A valine flanked by leucines, glutamines and acidic residues sits at the center of this site on FliT, a flagellar protein from Dyella. The site spans two helical stretches and the N-terminal tail, and the binder is a nanobody of 124 residues. All structures here come from computation, and every gain or loss in binding is a prediction, with no measurement behind it.

Target sequence: MSRPAHPNLQQALQLTVEMLEAADGGNWERVSQLDAQRHRLLHSWKPQGANAQDRAAIDAMQTHNQSLMAHAEAARNLVQRQLDQHQYNHRALRTYISSSALG

Starting nanobody: QVQLVESGGGLVQAGGSLRLSCAASGRTFYLYSVGWFRQAPGKEREFVAAIESVRGDTYYADSVKGRFTISRDNAKNTVYLQMNSLKPEDTAVYYCAATADVTGLDRAENYKYWGQGTQVTVSS

Residues are numbered sequentially along each chain, without an antibody numbering scheme. The binder's CDR1 covers the target's central valine, V17, along with L20, E21 and D24. CDR2 meets the other helical stretch at D59, A60 and T63, while CDR3 reaches across both helices to the tail. Each mutant is built on the baseline, the best design so far, and compared with it.

L31D/A100E/R107V is predicted to weaken binding severely. In the baseline, L31 of CDR1 lies against the target's V17 and L20, while in CDR3, A100 meets the target's Q14 and V17 and R107 rests on its P4. The mutant cannot be placed on the target with confidence. Bringing carboxylates to a nonpolar patch near the target's E18 and E21 is a plausible cause, though the three mutations cannot be judged separately.

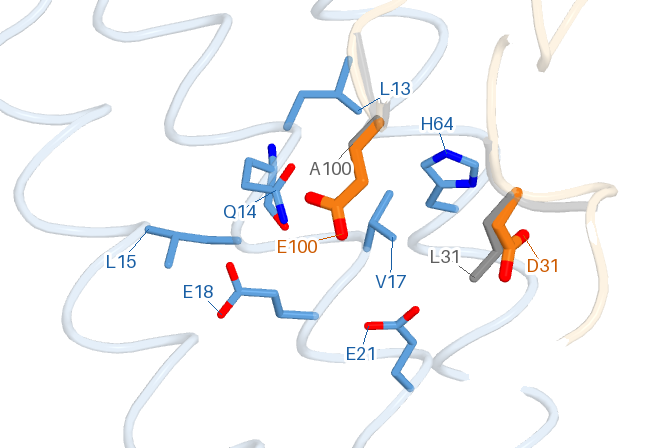
L31D and A100E laid onto the baseline pose near the target's Q14, V17, E18 and E21, with old side chains in gray, new ones in orange and target residues in blue. Each close-up shows one of several predicted models, with close polar atoms joined by dashes; the description keeps to bonds found in a majority of the models.

T103L, in CDR3, comes out far behind in the prediction. The threonine fits against the target's P4 and Q53 and hydrogen-bonds to the backbone of A5. Leucine keeps Q53 and reaches A56 but gives up both tail contacts, and the binder's R107 also leaves P4. The position appears to need a compact polar side chain that can hold the tail.

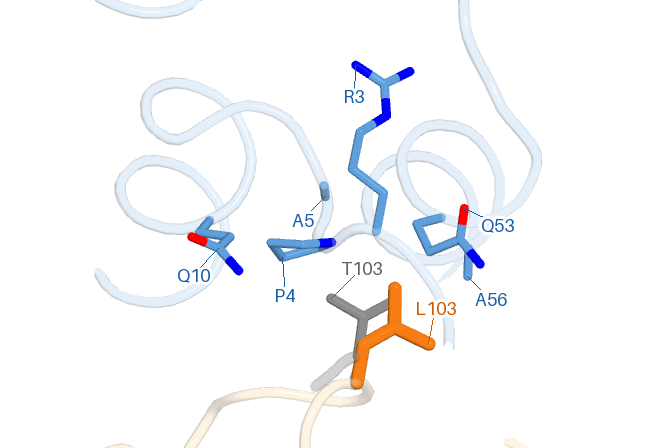
T103L among the target's P4, A5, Q53 and A56.

With D101V, also in CDR3, predicted affinity increases. The aspartate only grazes the target's Q10 and L13, whereas valine settles against Q10. Elsewhere in the binder, T103 gains a hydrogen bond to Q10 and R27 comes to lie against the target's D24. Valine probably supplies useful nonpolar surface where a charge was doing little. D101V enters the baseline.

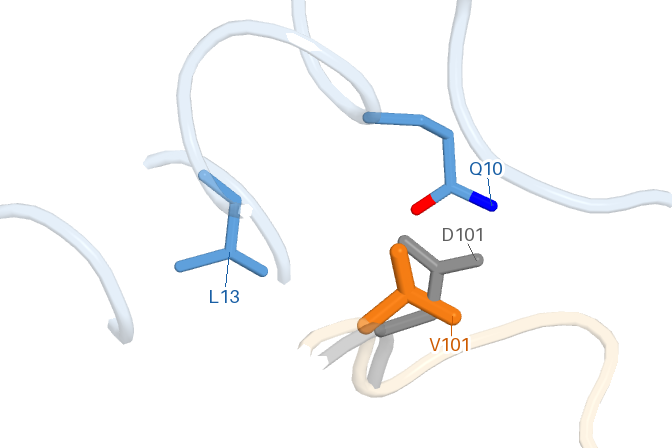
D101V beside the target's Q10 and L13.

K112S leaves predicted binding about where it was. This CDR3 lysine just brushes the target's Q14 and E18, and serine makes no lasting contact. Little seems to be lost by shortening a side chain so loosely engaged, and the baseline keeps K112.

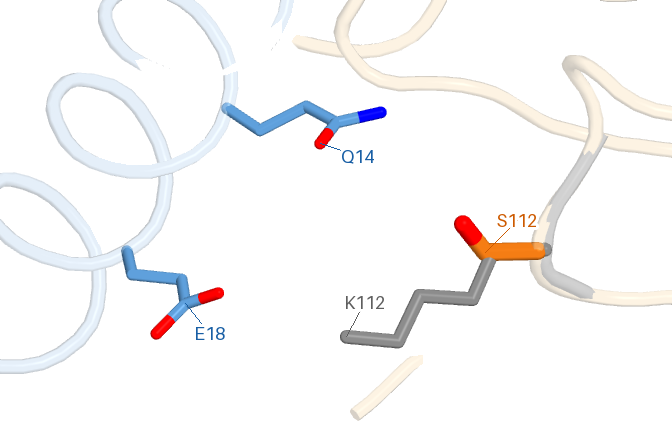
K112S near the target's Q14 and E18.

V54N, in CDR2, comes out level in the prediction. Valine touches the target's A60 and T63, while asparagine retains only A60. This spot evidently tolerates a modest polar side chain as well as a nonpolar one. The baseline is unchanged.

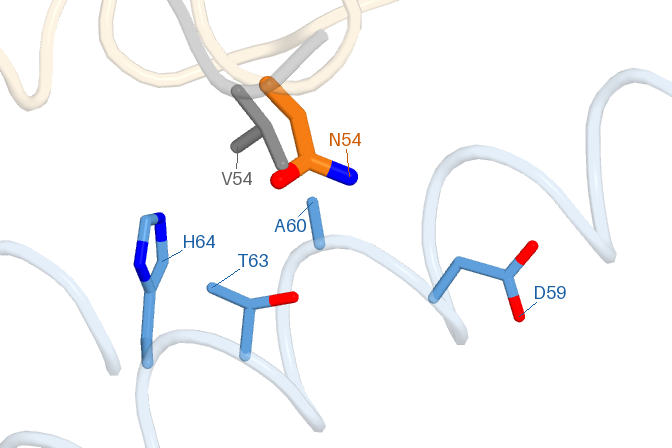
V54N facing the target's D59, A60, T63 and H64.

T28H, in CDR1, is expected neither to help nor to hurt. Both side chains lie against the target's E21 and D24, but threonine hydrogen-bonds to E21 and histidine to D24. Trading one acidic partner for another looks like an even exchange, and T28 stays for now.

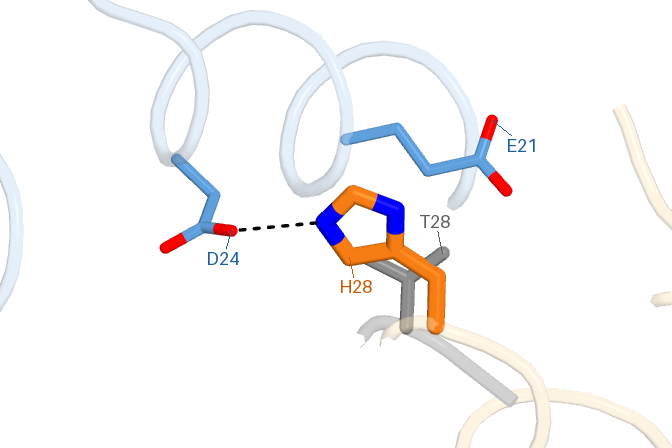
T28H next to the target's E21 and D24.

R55D, in CDR2, is predicted to diminish binding sharply. Neither the arginine in the current baseline nor the aspartate holds a steady contact with the target, so direct contacts do not explain the loss. R55 does form a salt bridge with the target's D59 in the starting design, which suggests that the reversed charge is repelled by that nearby acid.

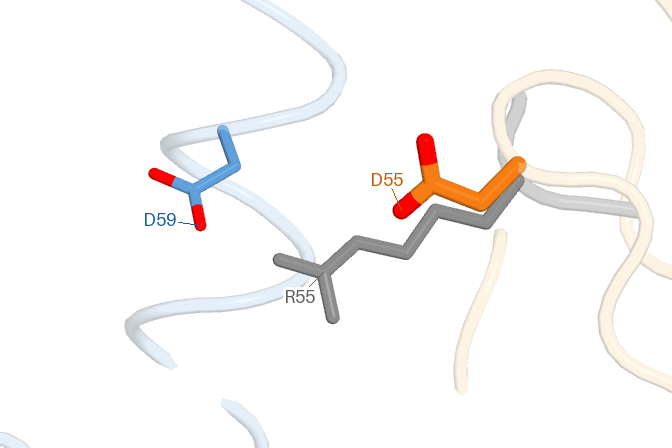
R55D and the target's D59.

Y59F makes no appreciable difference to predicted affinity. Either ring at this CDR2 position rests on the target's M1, so the tyrosine hydroxyl seems to add little. The baseline retains Y59.

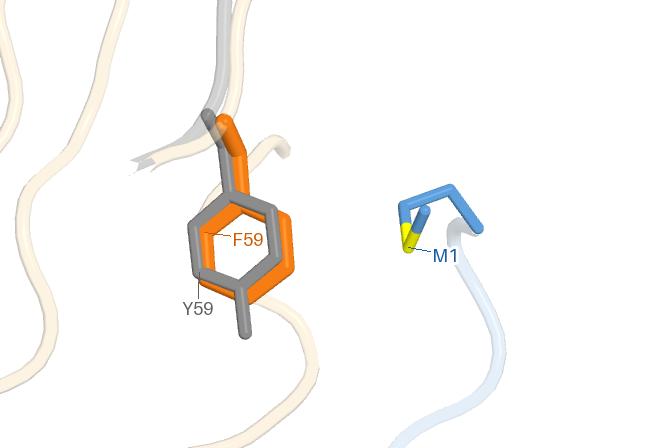
Y59F alongside the target's M1.

T28H/V54N/N110D is predicted to strengthen binding. H28 again moves its hydrogen bond from the target's E21 to D24, and the binder's R27 loses its packing against D24. N54 touches the target's A60 and this time also hydrogen-bonds to T63. In CDR3, N110 skims the target's P4 and Q10, and D110 skims only Q10. Since T28H and V54N are each neutral alone, the gain may come from N110D or from the combination, and the contacts do not settle which. All three join D101V in the baseline.

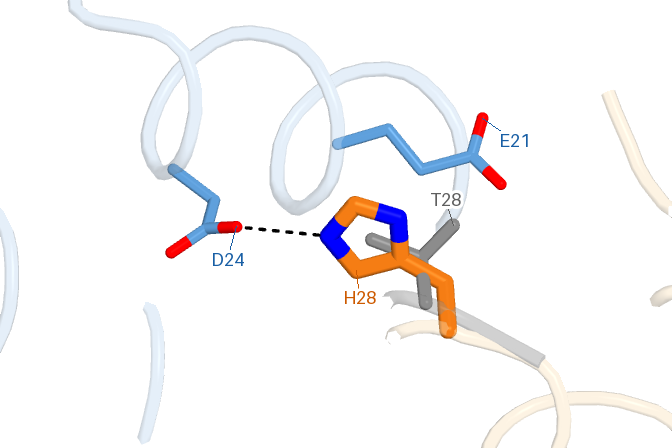
T28H, one of this mutant's mutations, with the target's E21 and D24.

A100Y/V101N/D106L, all in CDR3, is expected to hurt binding considerably. Y100 still meets the target's Q14 and V17, but N101 keeps only Q10 where valine now touches both Q10 and Q14. At position 106, contact shifts from the target's M1 to S2. The losses spread through the binder: Y32 comes off V17, framework residue F47 comes off M1, and the T103 backbone loses a hydrogen bond to Q10. A bulky tyrosine in place of alanine may be prying the surfaces apart, though the other mutations could contribute.

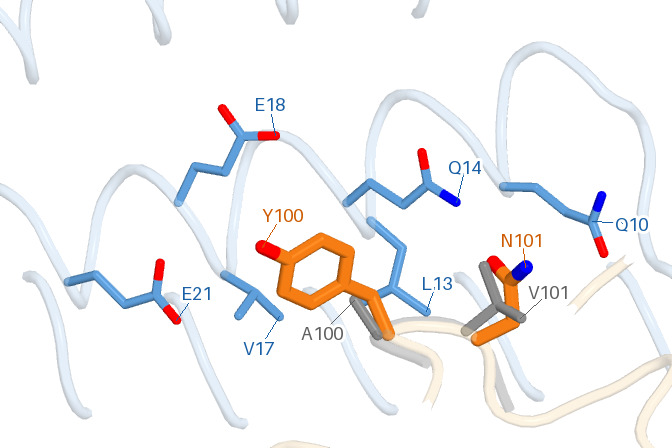
A100Y and V101N along the target's Q10, L13, Q14 and V17.

With V102Y, predicted affinity decreases steeply. This CDR3 valine nestles between the two helices, against the target's L13, A56 and A60, and with tyrosine there no reliable binding pose emerges. The likely reading is a shallow hydrophobic pocket that fits valine but has no room for a large ring with a polar tip.

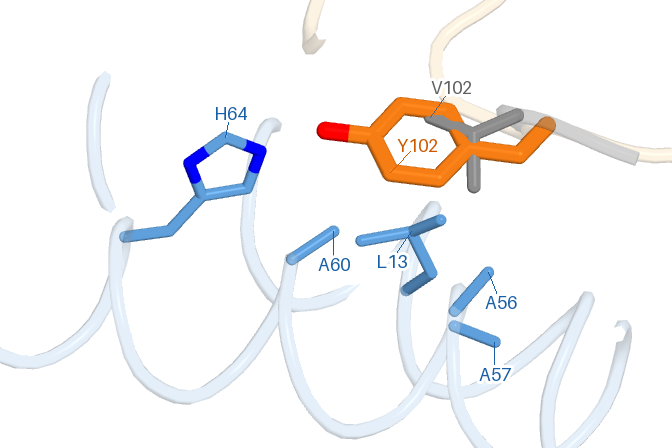
V102Y amid the target's L13, A56, A57, A60 and H64.

H28T/N54V/V101D comes out behind in the prediction. It restores three starting residues, leaving only N110D. T28 returns its hydrogen bond to the target's E21, and V54 exchanges a hydrogen bond to T63 for nonpolar contact. D101 hydrogen-bonds to the target's Q10 and Q14, yet the binder's T103 loses its bonds to Q10 and F47 leaves M1. N110D alone therefore does not match the baseline. The result fits the earlier preference for valine at 101, where aspartate may compete with T103 for Q10, although the three reversions are not separated.

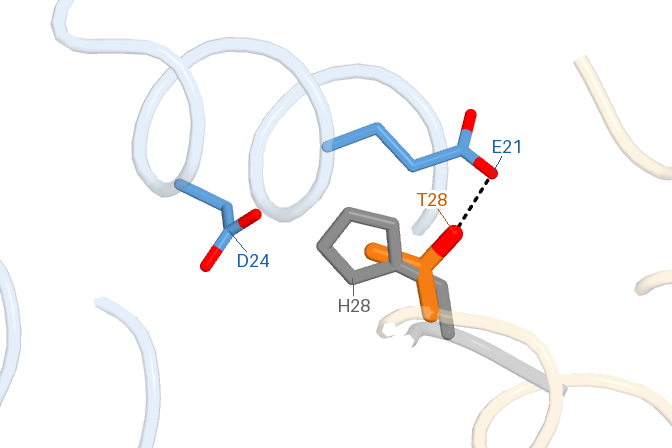
H28T by the target's E21 and D24.

A100I/T103S/D106N is predicted to weaken binding greatly. The mutant has no dependable pose, so its contacts cannot be read. These CDR3 positions normally meet the target's Q14 and V17 (A100), its P4, A5, Q10 and Q53 (T103), and its M1 (D106). Isoleucine may crowd the helix, and serine keeps a hydroxyl but lacks the methyl group that helps threonine fill its space. No single mutation can be blamed.

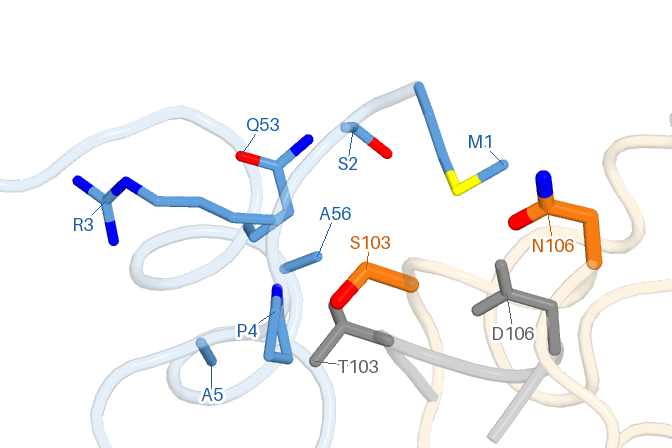
T103S and D106N near the target's M1 to A5, Q53 and A56.

A100P/V101G/T103G falls far behind the baseline in the prediction. P100 maintains contact with the target's Q14 and V17, and the binder's V102 picks up A57. However, G101 is only faintly in touch with the target's Q10 and L13, and G103 with Q10 and Q53, and the hydrogen bonds of T103 are gone. Removing these side chains probably hollows out the interface, while proline and glycine may also disturb the shape of CDR3.

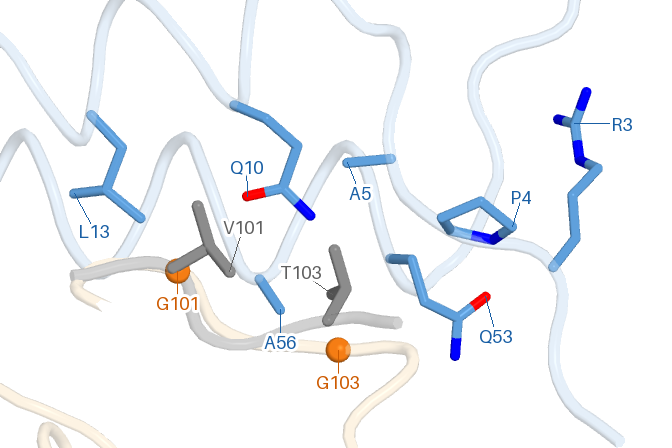
T103G and V101G opposite the target's P4, A5, Q10, L13 and Q53.

Y59A/G104S/K112R is expected to hurt binding badly. In this baseline, Y59 of CDR2 lightly touches the target's M1, G104 of CDR3 passes close to its S2, R3 and P4, and K112 forms a salt bridge with its E18. No trustworthy pose is found for the mutant. Arginine preserves the charge at 112, where even serine is tolerated earlier, so suspicion falls more on the lost ring at 59 or the added side chain at 104.

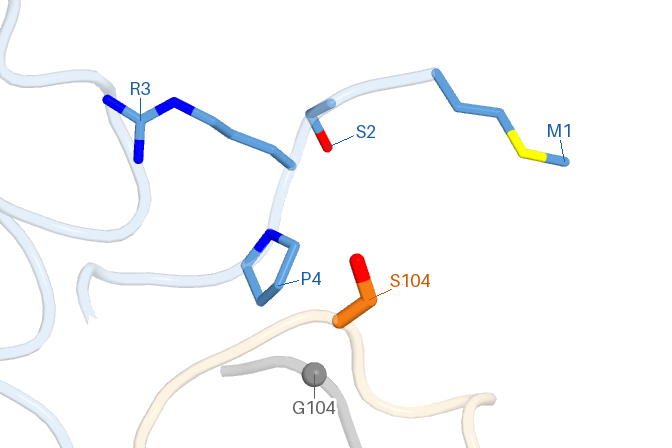
G104S beside the target's M1, S2, R3 and P4.

R27V/G104T/R107K is predicted to diminish binding markedly. Valine cannot form the salt bridge that R27 of CDR1 makes with the target's D24, and lysine lacks the flat guanidinium group that may help R107 sit on the target's P4. The pose is too uncertain to show what happens. Both mutants that replace G104 fare poorly, hinting that the loop needs glycine's small size or flexibility beside the tail, but each carries other mutations.

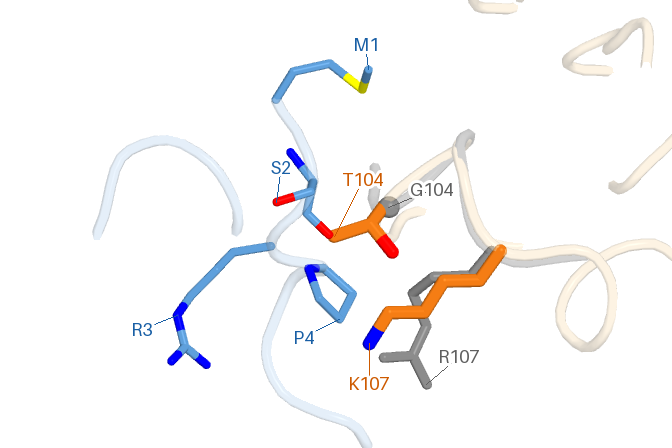
G104T and R107K laid onto the baseline pose near the target's M1, S2, R3 and P4.

The best design overall carries T28H/V54N/D101V/N110D. It is predicted to bind much more strongly than the starting nanobody, and its interface is modelled with confidence.

Final nanobody: QVQLVESGGGLVQAGGSLRLSCAASGRHFYLYSVGWFRQAPGKEREFVAAIESNRGDTYYADSVKGRFTISRDNAKNTVYLQMNSLKPEDTAVYYCAATAVVTGLDRAEDYKYWGQGTQVTVSS

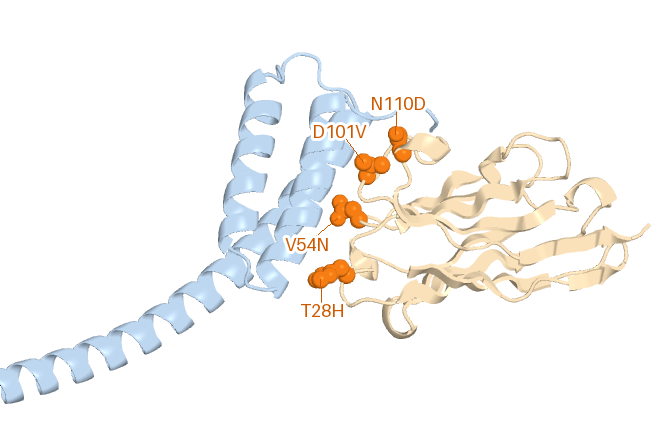
The final complex, with the target in pale blue, the binder in pale orange and side chains that differ from the start as orange spheres.

For this target, the predictions favor compact side chains at the center of CDR3: V101 against the target's Q10 and Q14, V102 in the pocket formed by its L13, A56 and A60, and T103 linking its tail to Q10 and Q53. These have the most direct support. Keeping A100 and G104 small, and L31 hydrophobic over the target's V17 and L20, also looks prudent, though that evidence comes from combined mutations.

Around this core, the best modelled binder meets the target's acids with positive charges and hydrogen-bond donors: R27 and H28 at D24, Y32 at E21, and K112 at E18. Its F47, D106 and R107 rest on the tail. Binder positions 28, 54 and 112 tolerate some change, position 59 accepts tyrosine or phenylalanine, and H28, N54 and D110 are favored as a set. The predictions argue against a large ring at 102, leucine in place of the hydrogen-bonding threonine at 103, and a negative charge at 101 or at 55, near the target's D59.